The target is a pyridoxamine 5'-phosphate oxidase family protein from a Chloroflexota bacterium.

Target sequence, possibly a single domain: MSNRLATAKNIWVATVRPDGRPHLAPVWFVTANGHWYFVTDPKSVKARNLHSNSRMALSLEDGNDPLVVEGEASPVQPSVEVIRLFKEKYDWDITTDTQYSKVYEVRVSRHLMGKE

Starting antibody Fv, numbered sequentially along each chain: VH: EVQLQESGPSLVKPSQTLSLTCSVTGVSISDNSLNWIRKFPGNKFEYMGYIDLFGNIFYNPSLKSRISFTRDTSKNQFYLKLNSVTTEDTATYYCAIGQKMIWGAGTTVTVSS VL: DVVMTQSPVSLPVSLGDQASISCRSSQSLLSDNLYNLLHWFLQKPGQSPKLLIYKASNLFSGVPDRFSGSGSGTDFTFKISRVEAEDLGVYFCFQTLYDPETFGGGTKLEIK

Computed backbone of the complex, before any changes:
């Protein structure tokens, strides 16, 4: 089977606001060693939501071939491998970006739909 | 090589709308966050806001009711409109790509009656 | 807004001198105990601003190693070990942790 995670441009990230209202936004992402990684602006709604509640969900874009997972997101310093994967996939050096500077590692707890 | 160039009027009368264009070469604006920043006389910078690659927008609250950003990905251009200008809006206006931290050279706008 | 206080306003030097510039923020710029989101750039007369140091202490690509940054939290320092003529201009710090992003008032590096 082809690895659609390596070719998919975006994922949708669902987070929960402090008052319980949902938030949904797209991000760029890579996967490594069974974990998912995305980078966002520390000032974004999703980053603020994850600060108060690390629980979240991810979805690929195509509802006709879905992939949906639940997990917990933690801010990390990215490994050399994660940095290289973002450079390869998006021609993007995440280390020098002063705006998109918060790297999240997602540990998947449950597959809700689909296969990787 | 990535380059940004600001363009627009150098003189605008009070109460009018200031419109500026940022023309980008060397990279697609559809894959980048785009920023407007201005520098007042006396070396004081003010961050005006951004439009990201997904079309999400942040405006500095100090400008929120007067400012709007749009873009045209087919022309690789990013636009600023600032309504109801006053002499306090006299500044050099810069566009910048946040992911690469590359700035244009700026365009100086004077608001004067 | 986060206030960024930069000193000195003007720094006259002789070529070959060491230069040191201070930047203080009204709130901590340390994000998640991982990164200080404080950056330094230079604007030479008639030129675009150019990033020099990102995340407090990291040299941007192509920046000579005579430039350095240090500090954490609210207190940051930018240094040039030996000033060259090409280093003259106005140096600014700025922070990207809080909206709106805010800038220091600048330090003009000039020849005595």
């Amino acid at each position: 089977m082809s690895n659609r995670l390596a070719t998919a441009k975006n994922i949708w990230v669902a987070t929960v606001r402090p008052d319980g209202r949902p938030h949904l936004a797209p991000v760029w992402f890579v996967t490594a060693n069974g974990h998912w990684y995305f980078v966002t602006d520390p000032k974004s709604v999703k980053a603020r939501n994850l600060h108060s509640n690390s629980r979240m969900a991810l979805s690929l874009e195509d509802g006709n071939d879905p992939l949906v997972v639940e997990g917990e997101a933690s801010p990390v310093q990215p490994s050399v491998e994660v940095i290289r994967l973002f450079k390869e996939k998006y021609d993007w050096d995440i280390t020098t970006d002063t705006q998109y500077s918060k790297v999240y590692e997602v540990r998947v707890s449950r597959h809700l739909m689909g296969k990787e | 090589e990535v380059q940004l160039q600001e363009s627009g009027p150098s003189l605008v009368k009070p109460s009018q709308t200031l419109s500026l264009t940022c023309s980008v070469t060397g990279v697609s604006i559809s894959d980048n966050s785009l920023n407007w920043i201005r520098k007042f006389p006396g070396n004081k910078f003010e961050y005006m806001g951004y439009i990201d690659l997904f079309g999400n927008i942040f405006y500095n609250p100090s400008l929120k009711s007067r400012i709007s950003f749009t873009r045209d990905t087919s022309k690789n251009q990013f636009y600023l409109k600032l309504n109801s200008v006053t002499t306090e809006d006299t500044a050099t206006y810069y566009c910048a790509i946040g992911q690469k931290m590359i700035w244009g050279a700026g365009t100086t706008v004077t608001v004067s009656s | 807004d986060v206030v960024m206080t930069q000193s000195p306003v003007s720094l006259p030097v002789s070529l070959g001198d060491q230069a040191s510039i201070s930047c203080r923020s009204s709130q901590s710029l340390l994000s998640d105990n991982l990164y200080n989101l404080l950056h330094w750039f230079l604007q030479k007369p008639g030129q675009s601003p150019k990033l020099l140091i990102y995340k407090a202490s990291n040299l941007f690509s192509g920046v000579p190693d005579r430039f350095s940054g240090s500090g954490s939290g609210t207190d940051f320092t930018f240094k040039i070990s030996r000033v060259e003529a090409e280093d003259l201009g106005v140096y600014f710090c700025f922070q990207t942790l809080y909206d709106p992003e805010t800038f220091g008032g600048g330090t003009k590096l000039e020849i005595k």

Nothing here was tested at the bench, and all structures and effects on binding are computed predictions.

The first step combined VH Asp31→Ile, VH Tyr50→Arg, VL Tyr35→Gln and VL Asp99→Glu. VH Asp31 had paired with target Lys9 and rested on Trp28, while VH Tyr50 only grazed target Asp41 and Gln99. VL Tyr35 lay against target Gln77, and VL Asp99 paired with target Lys43. The result was a far poorer predicted binder than the starting design, which remained the incumbent. Both salt bridges disappeared, and VL Gln35 hardly reached the target. VH Arg50 paired with target Asp41 but sat near Lys43, while VL Glu99 approached Asp41. These like-charge encounters probably hurt, though no single replacement can be blamed.

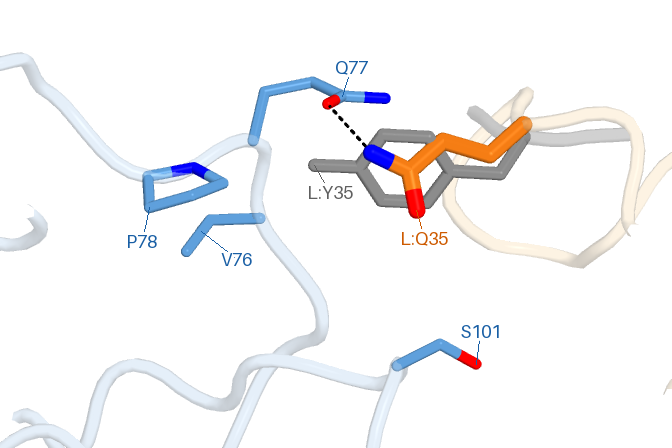
VL Tyr35→Gln near target Gln77 and Ser101, with the old side chain gray, the new one orange and target residues blue. Here and below, any dashes link polar atoms that lie close in one sampled model; the discussion ignores those that don't recur across predictions.

Next came VH Phe54→Tyr, VH Gly98→Leu, VL His39→Phe and VL Phe60→Pro. VH Phe54 had covered target Asn10, Pro26 and Val27, and VH Gly98 had no steady contact. VL His39 and Phe60 touched target Thr98 and Thr96, respectively. The set was predicted to be tolerated, with no real gain, and the incumbent stayed. VH Tyr54 hydrogen-bonded to target Asn10 but left Val27, VH Leu98 only brushed the surface, and both VL positions kept their partners. With polar contacts also gained and lost elsewhere, the changes may have cancelled out.

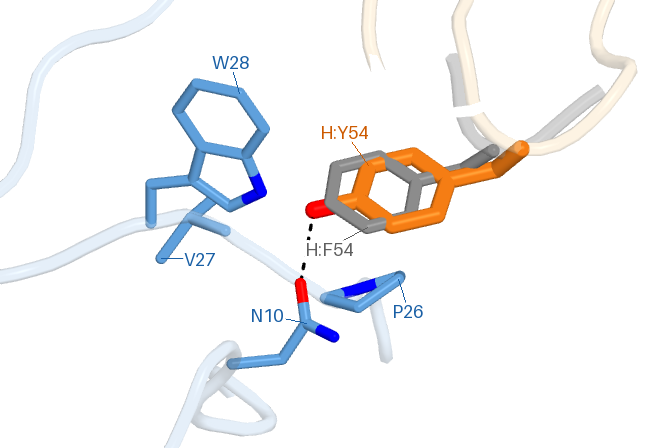
VH Phe54→Tyr beside target Asn10, Pro26, Val27 and Trp28.

VH Ser33→Thr was then paired with VL Tyr54→Lys. The serine had hydrogen-bonded to target Gln99 and touched Tyr100, and the framework tyrosine had lain across target Thr95 and Thr96. This pair was predicted to be severely damaging and was dropped. VH Thr33 kept its packing but lost the hydrogen bond. VL Lys54 bonded to the target Thr95 backbone, while neighboring VL Lys55 lost that same bond. Giving up a broad ring for a second adjacent positive charge may have been costly, but the replacements were not separated.

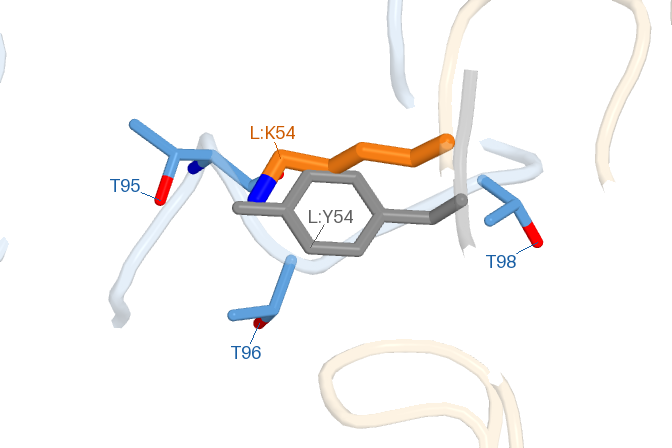
VL Tyr54→Lys with target Thr95, Thr96 and Thr98.

The following step made only VH Leu53→Met, at a CDR-H2 position that rested on target Trp28. The variant was a better predicted binder and became the incumbent. Methionine reached target Tyr100 as well as Trp28. Alongside it, VH Asp52 gained a hydrogen bond to target Tyr100, and VH Phe54 gained contact with Trp28. A longer, unbranched side chain probably fitted these aromatic rings better, and sulfur generally packs well against such rings.

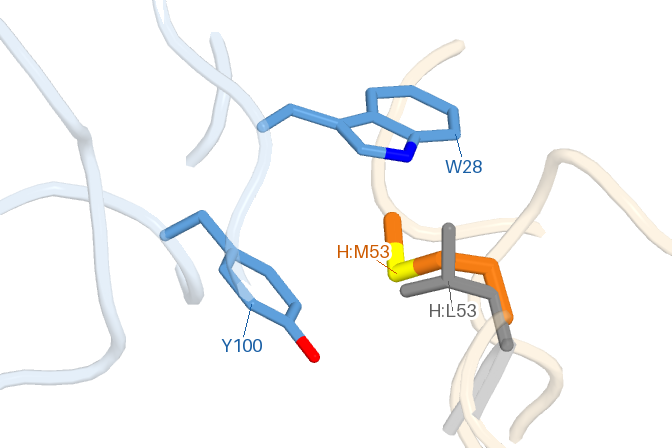
VH Leu53→Met with target Trp28 and Tyr100.

On that background came VH Ser33→Val, VH Gln99→Gly, VH Met101→Lys and VL Phe60→Leu. VH Ser33 was hydrogen-bonded to target Gln99. In CDR-H3, Gln99 touched target Trp92 and Met101 touched target Thr98, while VL Phe60 lay on target Thr96. Together they were predicted to be advantageous, and all were carried forward. VH Val33 packed against target Gln99 and Tyr100, and the VH Gly99 backbone hydrogen-bonded to target Thr98, including its main chain. VH Lys101 bonded to target Thr96, which VL Leu60 still touched. VH Lys100 switched from target Asp91 to Gln99. Removing a side chain plausibly let CDR-H3 settle closer, although the credit belongs to the group.

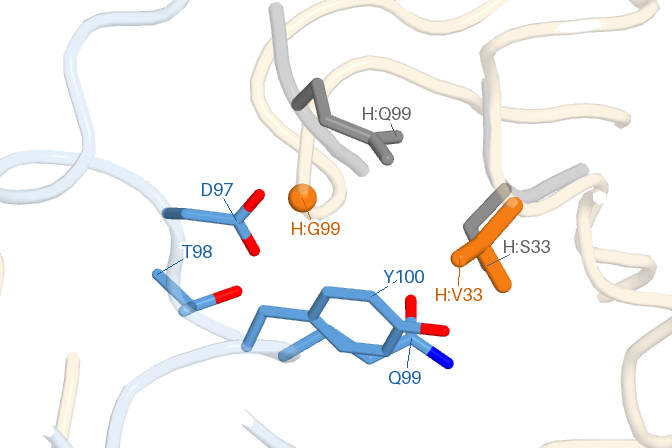
VH Gln99→Gly and Ser33→Val near target Asp97, Thr98, Gln99 and Tyr100, with the old binder laid onto the new pose.

VH Asp31→Phe and VH Lys100→Thr then replaced the aspartate that met target Lys9 and Trp28, and the lysine bonded to target Gln99. Predicted binding was essentially unchanged, so neither was kept. VH Phe31 packed on target Lys9 and Trp28, and VH Thr100 touched target Thr96 as VH Lys101 lost its hold there. New packing may have compensated for the lost polar contacts, which suggests that the Lys9 salt bridge was dispensable.

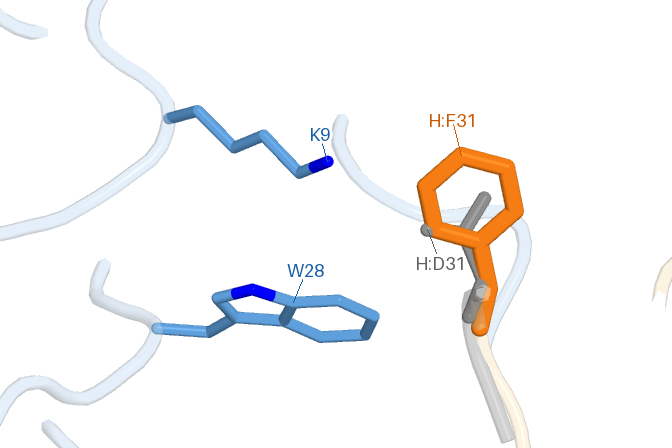
VH Asp31→Phe beside target Lys9 and Trp28.

VL Tyr98→Phe removed the hydroxyl from a CDR-L3 residue that only skimmed target Lys43. The replacement was predicted to be tolerated, and the incumbent stood. Phenylalanine made equally faint contact, so the hydroxyl apparently contributed little.

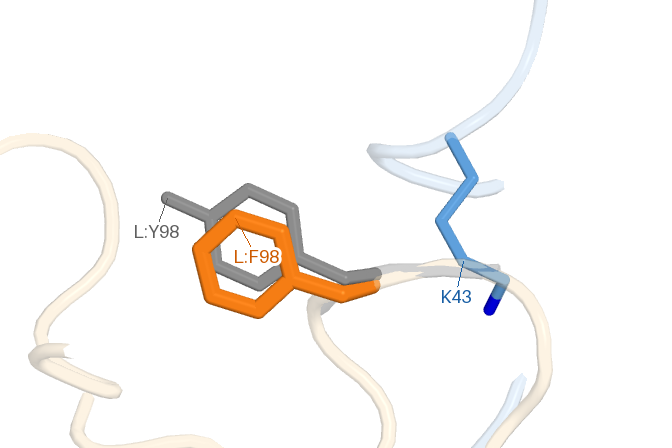
VL Tyr98→Phe near target Lys43.

VH Gly99→Pro altered the residue whose backbone bonded to target Thr98. This gave a poorer predicted binder and was discarded. Proline packed on target Trp92 and Asp97, but the bonds to Thr98 vanished, as did those from VH Lys100 and Lys101 to the target. Proline lacks an amide hydrogen and restricts the backbone, so it probably prevented the loop's close approach.

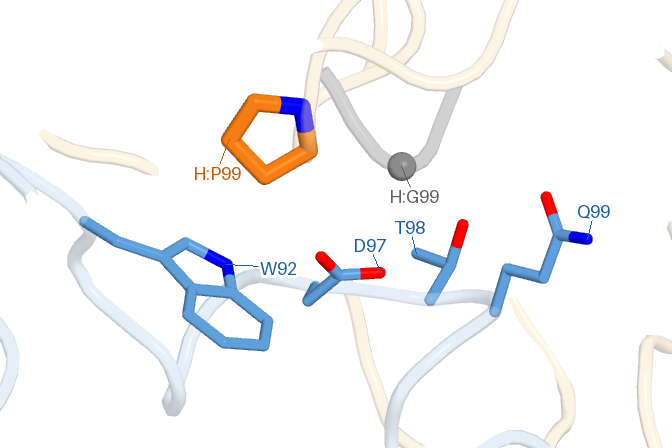
VH Gly99→Pro with target Trp92, Asp97, Thr98 and Gln99.

VH Gly99→Phe put an aromatic ring at the same site against target Thr98. It was predicted to be damaging, and glycine stayed. The ring reached target Trp92, Asp97 and Tyr100, and the backbone still bonded to Thr98, but the main-chain pairing was lost and VH Lys101 no longer packed on target Thr96. Taken with proline, this suggests that a close backbone fit mattered more here than extra side-chain contact.

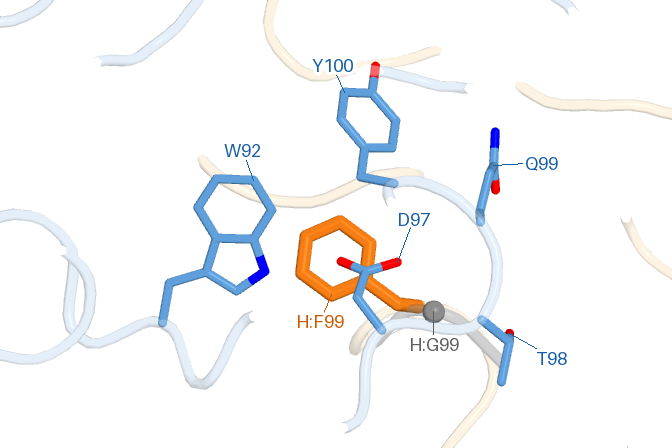
VH Gly99→Phe among target Trp92, Asp97, Thr98, Gln99 and Tyr100.

VH Lys101→Asp reversed the charge of a residue that touched and hydrogen-bonded to target Thr96. A poorer predicted binder resulted, leaving the incumbent in place. Aspartate made no lasting contact. It was probably too short, and its charge may have been unwelcome near target Asp97. Charge could matter as much as reach, since the Thr96 contact had been lost earlier without a net penalty.

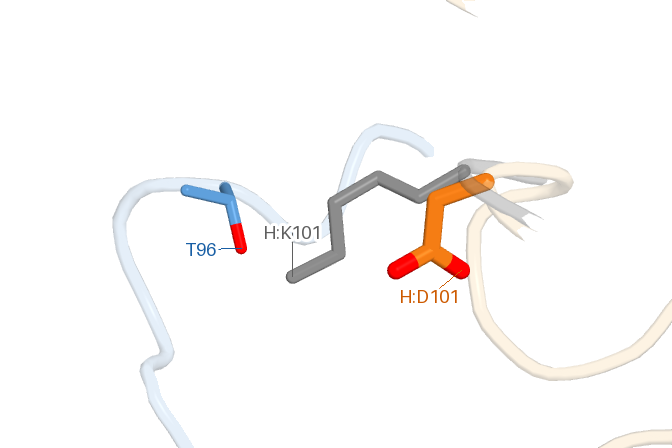
VH Lys101→Asp near target Thr96.

Another step joined VH Lys100→Phe with VL Leu34→Asn. The lysine had bonded to target Gln99, and the CDR-L1 leucine had rested on target Pro75 and Val76. The pair was predicted to be advantageous and became the new incumbent. VH Phe100 packed against target Gln99, and the VL Asn34 backbone bonded to target Gln77. VL Asn33 gained contact with target Val76, and VH Tyr50 bonded to target Asp41. CDR-L3 lost some contacts with target Pro42 and Lys43, including the salt bridge from VL Asp99. A better seating of CDR-L1 and the new aromatic packing may have outweighed those losses, though their shares are unknown.

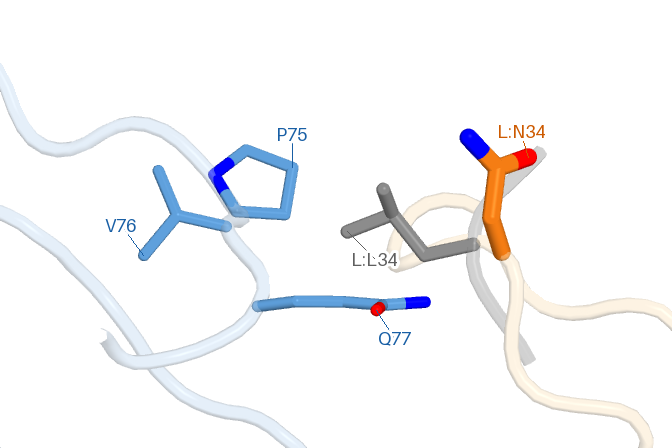
VL Leu34→Asn beside target Pro75, Val76 and Gln77.

VL Asp32→Trp and VL His39→Thr followed. The aspartate had touched target Pro75 and paired with Lys102, while the histidine lay against target Thr98. This combination was a poorer predicted binder and was set aside. VL Trp32 spread over target Pro42, Pro75, Ser101 and Lys102 but could form no salt bridge. VL Thr39 scarcely reached target Thr98, to which VH Gly99 also lost a bond. Either the missing charge pair or the looser fit around Thr98 could explain the decline.

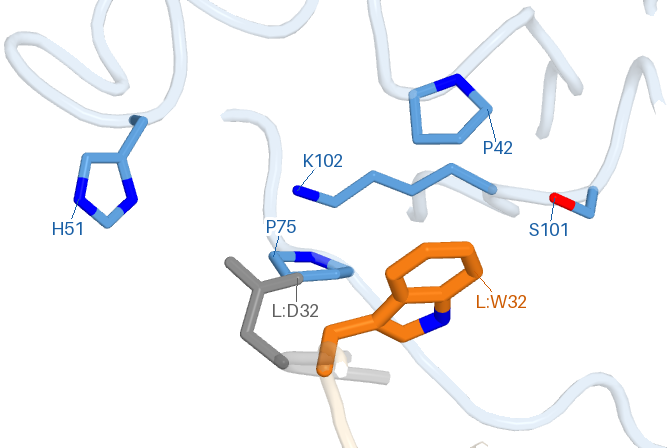
VL Asp32→Trp with target Pro42, His51, Pro75, Ser101 and Lys102.

VL Tyr98→His and VL Asp99→Ser both concerned target Lys43, which the tyrosine grazed and the aspartate packed against. They were predicted to be tolerated but brought no gain, and were not adopted. The new residues made much the same contacts. VL Asp99 had already lost its salt bridge, which probably made its charge expendable.

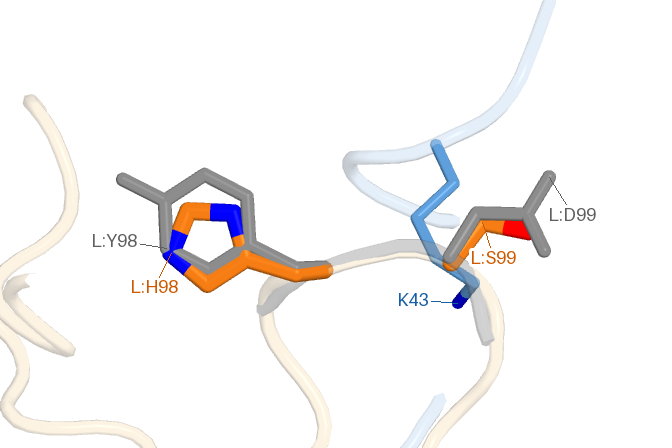
VL Asp99→Ser and Tyr98→His beside target Lys43.

VL Tyr98→His was also tried alone, again replacing the ring at the fringe of target Lys43. Its predicted effect was neutral, and the incumbent was retained. Histidine hardly touched the lysine, consistent with a peripheral position that accepted several kinds of ring.

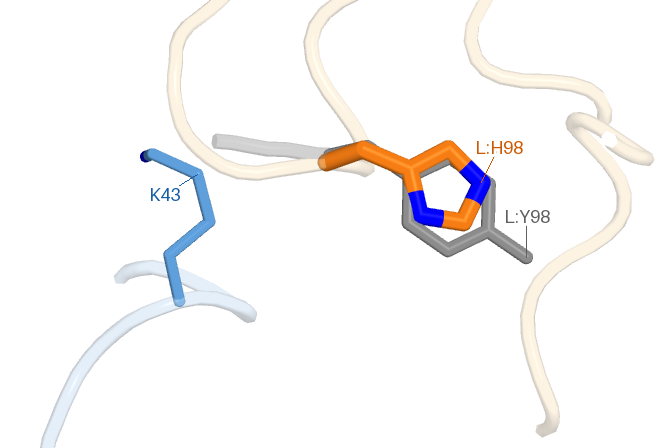
VL Tyr98→His near target Lys43.

The best design overall was a far better predicted binder than the start, with a confidently modelled interface. It carried VH Ser33→Val, Leu53→Met, Gln99→Gly, Lys100→Phe and Met101→Lys, together with VL Leu34→Asn and Phe60→Leu.

Final sequence: VH: EVQLQESGPSLVKPSQTLSLTCSVTGVSISDNVLNWIRKFPGNKFEYMGYIDMFGNIFYNPSLKSRISFTRDTSKNQFYLKLNSVTTEDTATYYCAIGGFKIWGAGTTVTVSS VL: DVVMTQSPVSLPVSLGDQASISCRSSQSLLSDNNYNLLHWFLQKPGQSPKLLIYKASNLLSGVPDRFSGSGSGTDFTFKISRVEAEDLGVYFCFQTLYDPETFGGGTKLEIK

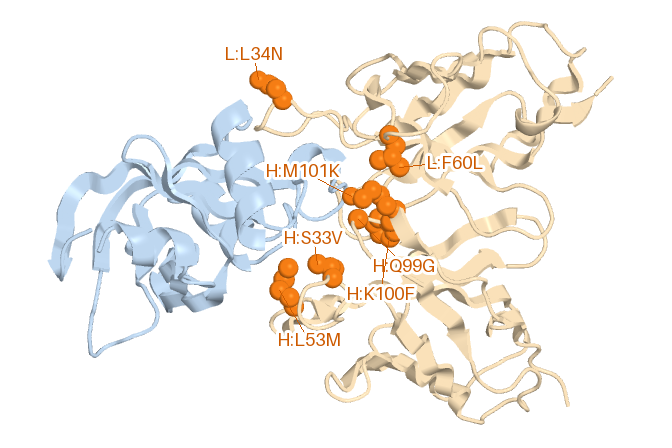
The final complex, with the target pale blue, the binder pale orange and side chains that differ from the start as orange spheres.

For this target, the predictions favor a close fit along its Thr95 to Tyr100 stretch, with glycine at VH 99 and lysine rather than aspartate at VH 101. They also favor flexible hydrophobic packing from VH Met53 against target Trp28 and Tyr100, with an aromatic neighbor at VH 54. VH Val33 and Phe100 around target Gln99, and VL Asn34 at target Gln77, belong to favored combinations, though none was tested alone.

On similarly grouped evidence, it seems prudent to keep rings at VL 35, 39 and 54, and aspartate at VL 32 opposite target Lys102. VL Glu101 supplies the remaining salt bridge to target Lys43, while VL 98 and 99 appear more permissive. The predictions argue against proline or a bulky ring at VH 99, and suggest caution with new charges near target Asp41 and Lys43, where attracting one can mean repelling the other.